The target is an MmpS family membrane protein from Cytophagia, possibly a single domain of it.

Target sequence: MKALAITLITVLTFFTACSSDDDNQVQSKSRTLRYELTGNFSGSNSIAAYTTASGGTVTEQITSLPWNKEITFDSSVAGANLVVSGAGGSLGQQVTMVIKRGGNTLGTPITATVDMSGTFTISSPVIIF

Starting nanobody: QVQLVESGGGSVQAGGSLRLSCAASGYTENIEDIAWFRQAPGKGDERVAVINRLFGFTNYADSVKGRFTISQDNAKNTVYLQMNSLKPEDTALYYCASKSRIGPNYYETNWGQGTQVTVSS

Folding the sequences together gives this model.
């Protein structure tokens, strides 16, 4: 019934084999990710699904922004991601995700905009260790 | 690429019940949300209820909380709106919309044509 969160983990593990030689030069040093969600979304609840330190998946309710989560991943975990969805917002509200690896911003901020349905979904890329 | 067809509208006395259906066809695997909207005469669109297929949560407008229930039957690709304790103020064209993922953080909205609900006092 809530298999979508499990599906995200399966997709995550399936993609972890993509990188080889170049990954160790820039981004493979730290196994700590920090997710930072900010914005003006006014809905009372959102749900996050993310990869745990041991490679499983959990869901977590987000009751307010800002919301931050920091995870140090076990050596056996090849990659990680985060998906967040929420409802009950207003058209044009925005949610921004910043991802940090070892304290350094990874890539550029990701932004989702709430549409007429009052919903958003925002996804990190798969982060490979 | 997603087609939505509503049914189940009609006329009912105040205090009555109706069940609307929103049947989805086409590329339904990528649908992440289905929502019900209504448009009453002389008013803008009101979001009535939403069901999220990723996490299963629902959300309702304050005006319908406790009276309306959104649900889904994934085997039939159909979302329902059970409307109880209907009031004349619920008279509107009810239509559904889907939000489908078409890329990383990119979505397409598809709209149904609507079904009329009329509640007489």
């Amino acid at each position: 019934m809530k298999a979508l969160a499990i599906t995200l983990i399966t997709v995550l593990t399936f993609f972890t084999a993509c990188s080889s030689d170049d990954d160790n030069q820039v981004q493979s040093k730290s196994r700590t990710l920090r997710y930072e969600l900010t914005g003006n979304f006014s809905g009372s609840n959102s749900i996050a699904a993310y990869t745990t330190a041991s490679g499983g998946t959990v869901t977590e309710q987000i009751t307010s922004l800002p919301w931050n989560k920091e995870i140090t991943f076990d050596s056996s975990v090849a990659g990680a991601n985060l998906v967040v969805s929420g409802a009950g917002g207003s058209l044009g509200q925005q949610v921004t995700m910043v991802i940090k690896r070892g304290g350094n911003t990874l890539g550029t901020p990701i932004t989702a905009t709430v549409d007429m349905s009052g919903t958003f979904t925002i996804s990190s890329p798969v982060i490979i260790f | 690429q997603v087609q939505l067809v509503e049914s189940g509208g009609g006329s009912v006395q105040a205090g009555g019940s109706l069940r609307l259906s929103c049947a989805a066809s086409g590329y339904t695997e990528n649908i992440e949300d289905i929502a019900w909207f209504r448009q009453a005469p002389g008013k803008g669109d009101e979001r009535v209820a939403v069901i999220n297929r990723l996490f299963g949560f629902t959300n309702y407008a304050d005006s319908v909380k406790g009276r309306f229930t959104i649900s889904q039957d994934n085997a039939k690709n159909t979302v329902y709106l059970q409307m109880n304790s209907l009031k004349p103020e619920d008279t509107a064209l009810y239509y559904c919309a889907s939000k489908s993922r078409i890329g990383p953080n990119y979505y397409e909205t598809n709209w149904g044509q609507g079904t009329q609900v009329t509640v007489s006092s």

The target site spans strands bearing Ile47, Ala49, Val83, Ser85, Gly86, Ala87, Asp115, Thr119 and Thr121, and loops bearing Asn45, Gly88, Met116 and Ser117. Numbering runs sequentially along each chain and follows no antibody scheme. Every mutation is in the binder, and each trial is compared with the incumbent, the best design so far. All structures and outcomes here are computed, not measured.

## Trial 1: positions 54 and 56

What do Leu54→Val and Gly56→Arg do together in CDR2?

They give a poorer predicted binder, so the starting design stays. Leu54 only grazes target Ser85 and Thr121, and Val54 has no lasting contact. Neither glycine nor arginine at 56 engages the target steadily, so the contacts do little to explain the loss.

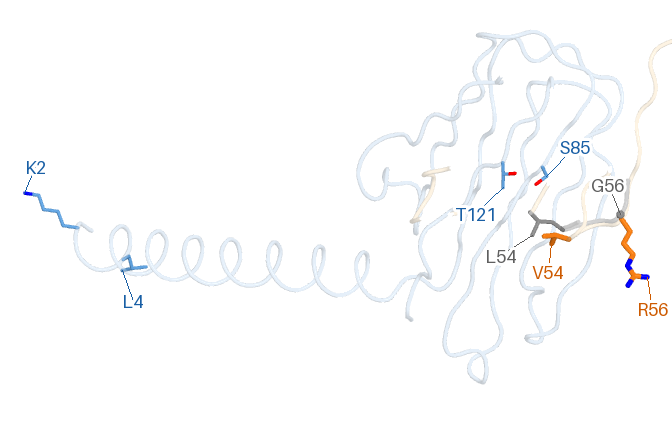
Leu54→Val and Gly56→Arg, with old side chains gray, new ones orange, and target residues, including Ser85 and Thr121, blue. Here and below, any dashes link polar atoms that lie close in one sampled model; a bond that most other predictions lack is treated as absent in the text.

## Trial 2: positions 55 and 107

How does Phe55→Trp in CDR2 fare alongside Tyr107→Asn in CDR3?

The modelled interaction gets much weaker, and both are discarded. Phe55 lies against target Ile47, Ala49, Thr59 and Ser85, and Tyr107 against target Thr121. The variant cannot be placed reliably. Crowding by tryptophan, loss of the ring at 107, or both could be responsible.

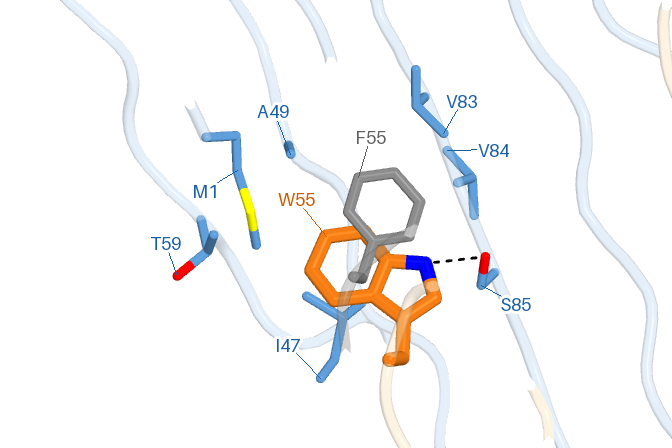
Phe55→Trp with target residues including Ile47, Ala49, Thr59 and Ser85.

## Trial 3: position 33

What follows from Asp33→Ala in CDR1?

The variant is predicted to bind far more weakly and is dropped. Asp33 rests against target Thr119 and hydrogen-bonds to it, a bond that alanine's methyl group cannot make. That loss is a plausible cause, though the variant's position on the target is uncertain.

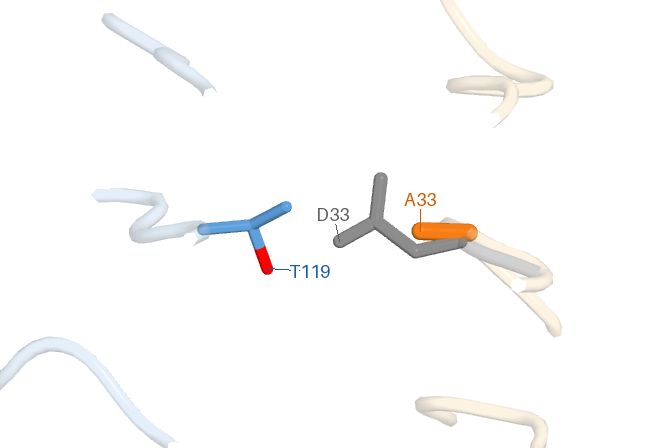
Asp33→Ala, laid onto the incumbent's pose, with target Thr119.

## Trial 4: position 33

And what of Asp33→Leu?

This is also a much poorer predicted binder, and the incumbent stands. No trustworthy arrangement of the complex emerges. Leucine branches much as aspartate does but is nonpolar, which suggests that shape cannot replace the hydrogen bond to target Thr119.

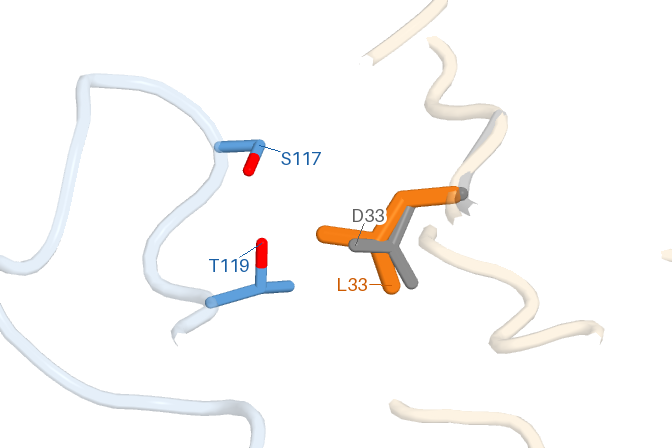
Asp33→Leu, laid onto the incumbent's pose, with target Ser117 and Thr119.

## Trial 5: positions 57 and 107

What happens with Phe57→Leu in CDR2 and Tyr107→Phe in CDR3?

The modelled interaction gets stronger, and both enter the incumbent. Leu57 keeps phenylalanine's contacts with target Ile47, Ser85 and Gly86, trading target Ala87 for Asn45. Phe107 still meets target Thr121, so that contact needs no hydroxyl.

Elsewhere, binder Arg47 gains a hydrogen bond to the backbone of target Met116, binder Asn59 reaches target Gly88, and binder Phe37 leaves target Ser117. Neither mutation can be credited alone.

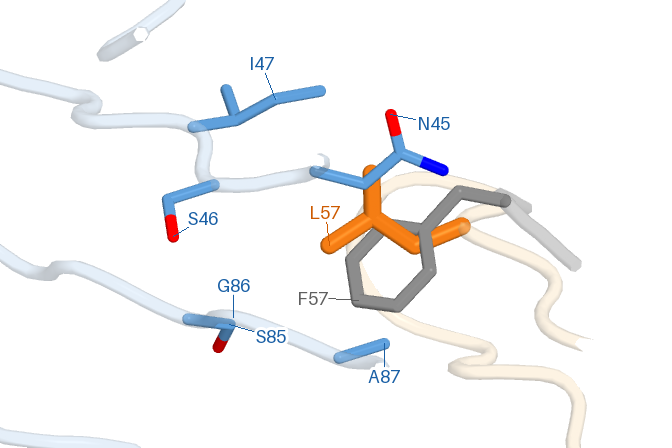
Phe57→Leu with target residues including Asn45, Ile47, Ser85, Gly86 and Ala87.

## Trial 6: position 53

How does Arg53→Ile in CDR2 compare?

Predicted binding is about the same, and the incumbent remains. Arg53 has no stable target contact, and Ile53 merely brushes target Met1, outside the site.

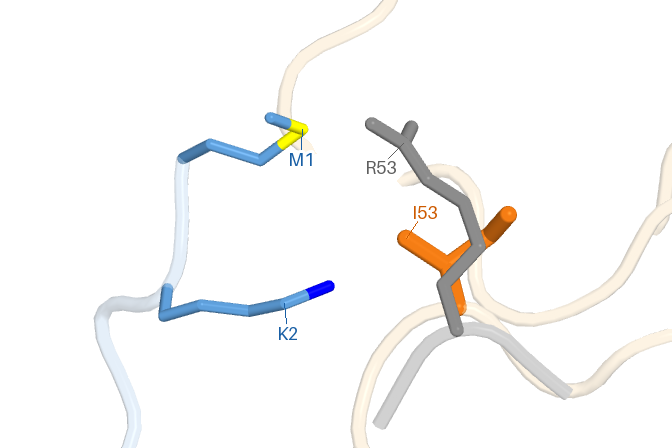
Arg53→Ile with target Met1 and Lys2.

## Trial 7: position 53

What does Arg53→Pro do?

The modelled interaction hardly changes, so arginine stays. Like arginine, proline does not engage the target. Binder Phe37 regains target Ser117, while binder Arg47 loses its bond to the backbone of target Met116. Position 53 seems tolerant because it lies off the contact surface.

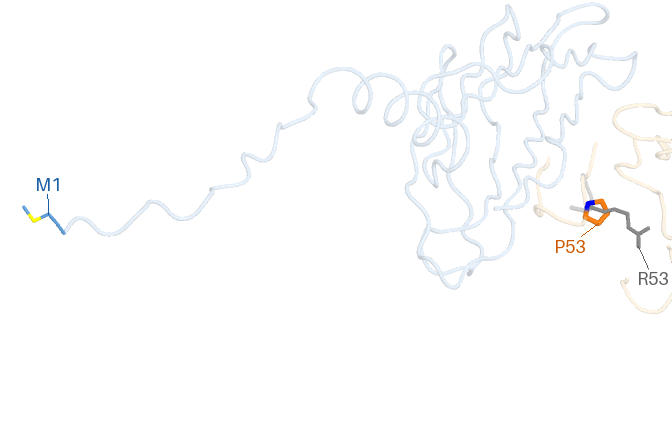
Arg53→Pro with target Met1.

## Trial 8: position 54

What is the effect of Leu54→Ile?

The variant is an equally good predicted binder, more or less, and is not adopted. Leucine skims target Ala5, Val83 and Ser85, while its isomer skims target Ser85 and Thr121. Binder Phe55 picks up target Val83 and binder Phe107 loses target Thr121, changes that may offset each other.

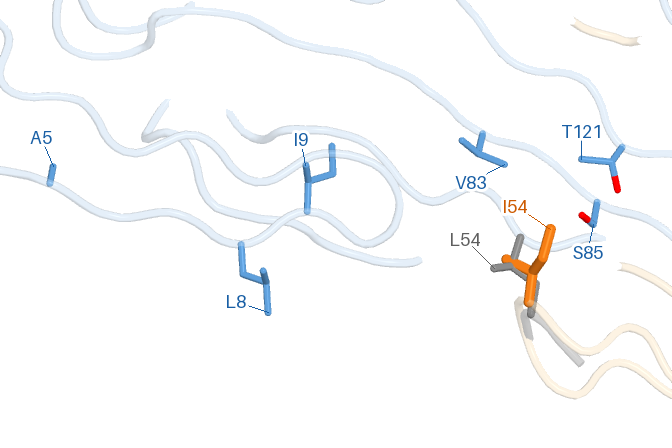
Leu54→Ile with target residues including Val83, Ser85 and Thr121.

## Trial 9: position 52

How does the design respond to Asn52→Ile in CDR2?

It is predicted to bind more tightly, and Ile52 is carried forward. Asparagine only grazes target Ser85, whereas isoleucine settles against target Ser85, Gly86 and Thr119. A branched nonpolar side chain probably fills the space over these small residues well.

Binder Leu57 shifts from target Ser85 to Ala87, and binder Asn105 gains target Ile110. The improvement comes despite lost hydrogen bonds from binder Glu32 to target Thr121 and from binder Arg47 to the backbone of target Met116.

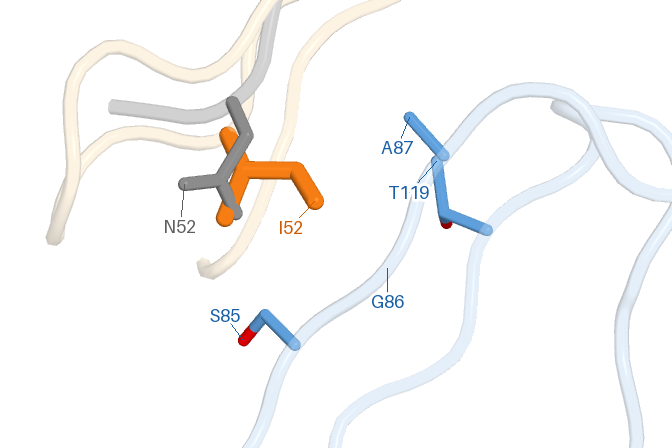
Asn52→Ile with target Ser85, Gly86, Ala87 and Thr119.

## Trial 10: positions 52 and 59

What comes of pairing Ile52→Thr with Asn59→Gln in CDR2?

The result is a poorer predicted binder, and neither is kept. The smaller, more polar Thr52 loses target Gly86 and only just reaches target Ser85 and Thr119. Gln59 keeps target Gly88 but loses Ala87. Reduced packing may outweigh the hydrogen bonds gained elsewhere, though each mutation's share is unknown.

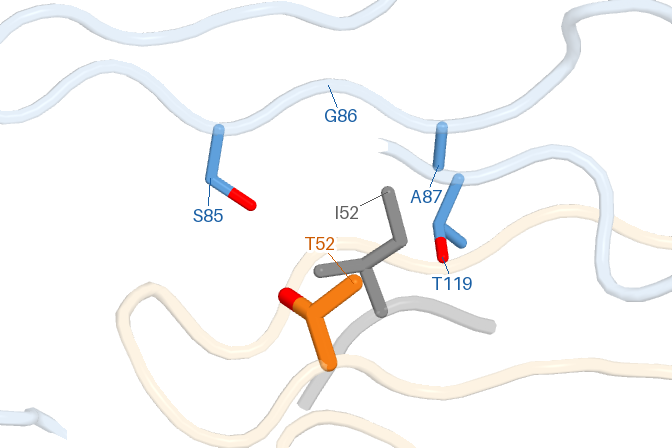
Ile52→Thr with target Ser85, Gly86, Ala87 and Thr119.

## Trial 11: positions 50 and 57

How do Val50→Ile and Leu57→Val fare in CDR2?

The modelled interaction gets far weaker, and the incumbent holds. The nanobody docks differently: position 50 goes from resting on target Thr119 to grazing Ser85, and position 57 leaves target Asn45, Ile47, Gly86 and Ala87 for Ala49 and Thr59. Both stay nonpolar, so size or shape at either position may be the cause.

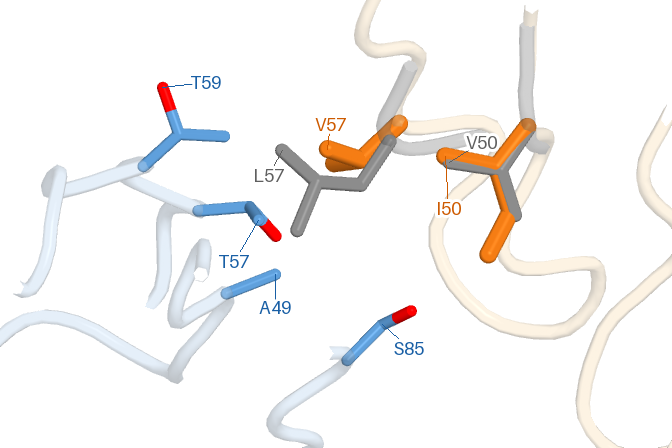
Leu57→Val and Val50→Ile, with the old binder laid onto the new pose, and target Ala49, Thr57, Thr59 and Ser85.

## Trial 12: position 52

What does Ile52→Ser do alone?

It makes a much poorer predicted binder and is rejected. Serine maintains none of isoleucine's packing against target Ser85, Gly86 and Thr119, probably because it is too short and polar. Binder Glu32 recovers its hydrogen bond to target Thr121, evidently without compensating.

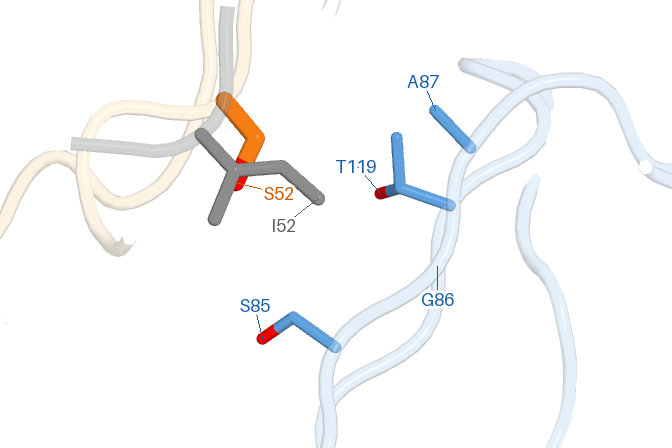
Ile52→Ser with target Ser85, Gly86, Ala87 and Thr119.

## Trial 13: positions 50 and 55

What results from Val50→Leu with Phe55→Met?

This variant is predicted to bind more weakly and is set aside. The binder sits differently, with position 50 on target Ile47 instead of Thr119. Where Phe55 covers target Ile47, Ala49 and Ser85, the flexible Met55 meets target Ala49, Tyr50, Thr57 and Asn81. Either extra bulk at 50 or the missing ring could drive the shift.

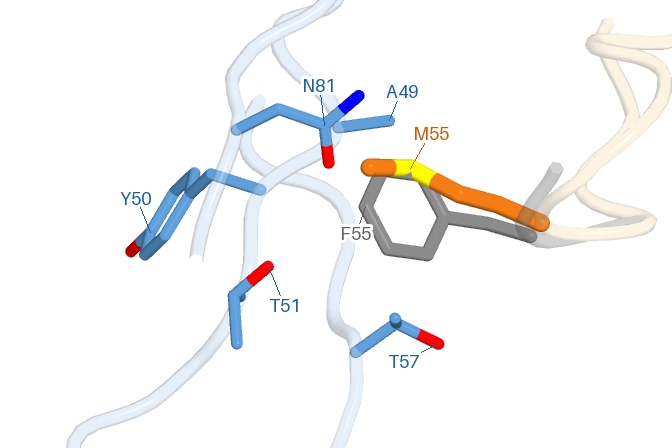
Phe55→Met, with the old binder laid onto the new pose, and target residues including Ala49, Tyr50, Thr57 and Asn81.

## Trial 14: position 99

How does Lys99→His in CDR3 turn out?

The modelled interaction gets weaker, so lysine stays. Lys99 forms a salt bridge with target Asp115 and hydrogen-bonds to the side chain and backbone of target Thr119. Histidine, shorter and mostly neutral, gives these up, though it touches target Asp115 and bonds to Ser117. Binder Asp33 also ends up near target Asp115, suggesting repulsion between like charges.

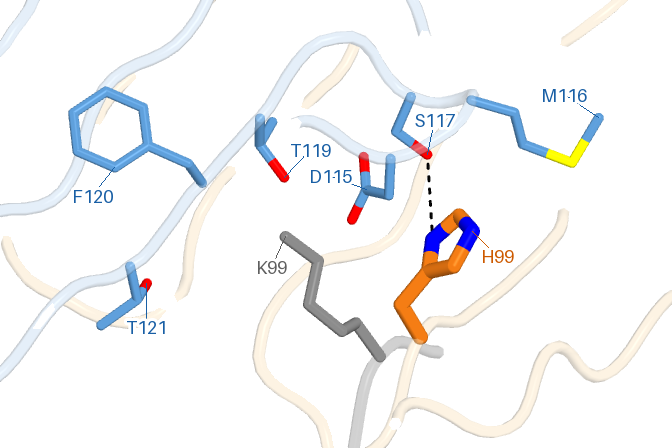
Lys99→His with target residues including Asp115, Ser117 and Thr119.

## Trial 15: position 33

What does Asp33→Leu do now that the incumbent carries Ile52, Leu57 and Phe107?

It again yields a far poorer predicted binder and is dropped. Leu33 touches target Thr119 but lacks aspartate's hydrogen bond, and binder Ile52 loses target Gly86 and Thr119. Aspartate may therefore also help hold the neighboring packing in place.

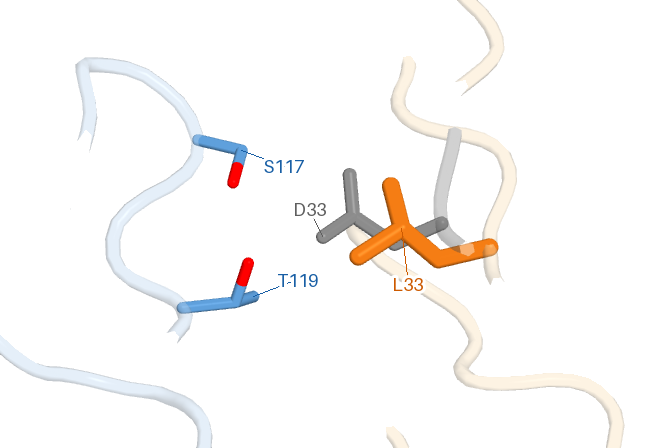
Asp33→Leu with target Ser117 and Thr119.

## Trial 16: position 54

What happens with Leu54→Arg?

The variant is a better predicted binder and becomes the incumbent. Leucine scarcely reaches target Val83, while arginine lies against it. Since valine and isoleucine also make little or no contact here, length is a likely reason, and no salt bridge appears. Binder Asp33 and Lys99 lose some packing but keep their polar bonds.

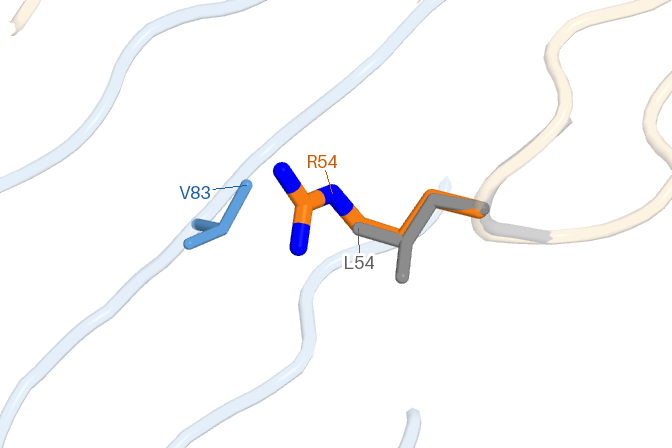
Leu54→Arg with target Val83.

## Trial 17: position 52

How does Ile52→His compare?

The nanobody is predicted to bind much more weakly, so isoleucine remains. Histidine touches and hydrogen-bonds to target Ser85 but gives up target Gly86 and Thr119, and binder Leu57 loses target Ala87. A flat polar ring seems to fit this surface less well than a branched aliphatic group.

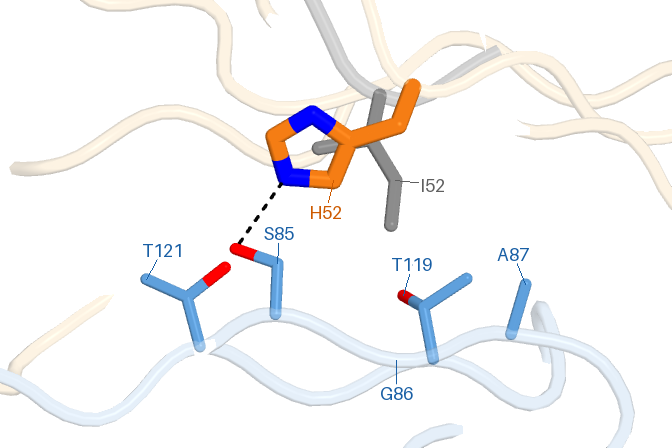
Ile52→His with target residues including Ser85, Gly86 and Thr119.

## Trial 18: positions 33 and 50

What do Asp33→Glu and Val50→Ser do together?

The modelled interaction gets much weaker, and neither is retained. In an altered docking arrangement, the longer Glu33 bonds to target Ser85 and Thr121 instead of Thr119, and Ser50 loses valine's contact with target Thr119. Keeping the charge at 33 is not enough in this pair, but either mutation could be responsible.

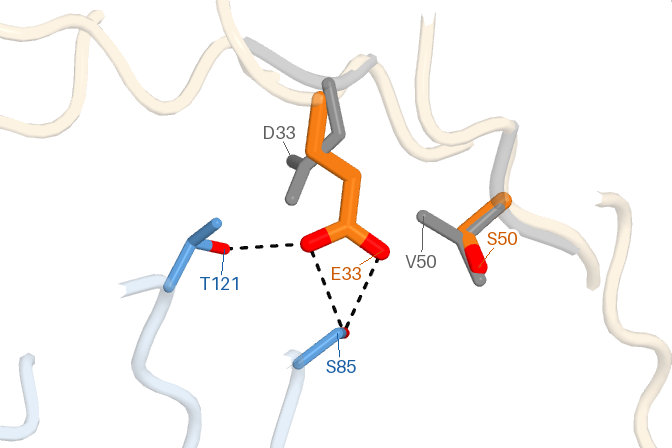
Asp33→Glu and Val50→Ser, with the old binder laid onto the new pose, and target Ser85 and Thr121.

## The resulting design

The best design comes from trial 16 and carries Asn52→Ile, Leu54→Arg, Phe57→Leu and Tyr107→Phe. It is a far better predicted binder than the start, with a confidently modelled interface.

Final sequence: QVQLVESGGGSVQAGGSLRLSCAASGYTENIEDIAWFRQAPGKGDERVAVIIRRFGLTNYADSVKGRFTISQDNAKNTVYLQMNSLKPEDTALYYCASKSRIGPNYFETNWGQGTQVTVSS

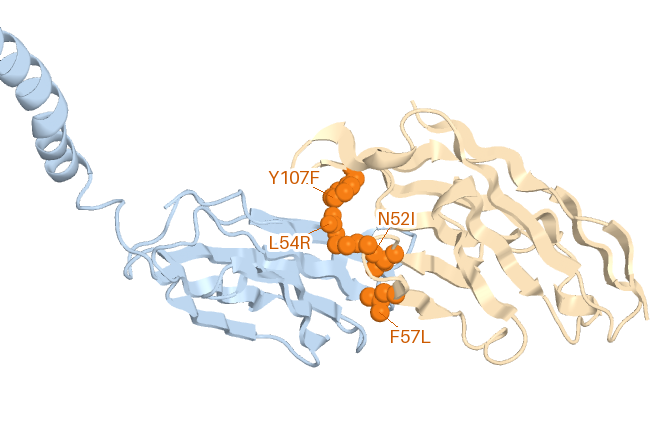
The whole final complex, with the target pale blue, the binder pale orange, and side chains that differ from the start as orange spheres.

## What this target wants

The predictions favor a polar anchor around target Thr119. Binder Asp33 and Lys99 both hydrogen-bond to it, and Lys99 pairs with target Asp115. Beside this anchor, they favor branched, nonpolar Ile52 over target Ser85, Gly86 and Thr119, and a long side chain at 54, here arginine, that reaches target Val83.

Support for the other packing positions is less direct, because they change only in pairs. The favored set is binder Val50 on target Thr119, Phe55 over target Ile47 and Ala49, Leu57 over target Gly86 and Ala87, Asn59 by target Gly88, and Phe107 on target Thr121. The binder's framework residues Phe37, Arg47 and Trp111 meet the target loop at Met116 and Ser117, but their importance is untested. Binder position 53 tolerates very different side chains.

The predictions argue against nonpolar residues at 33, small or polar residues at 52, and histidine at 99. They also suggest caution at 50, since every pair that replaces its valine moves the binder and weakens modelled binding. On this surface of mostly small residues, a new hydrogen bond is no sure substitute for close packing.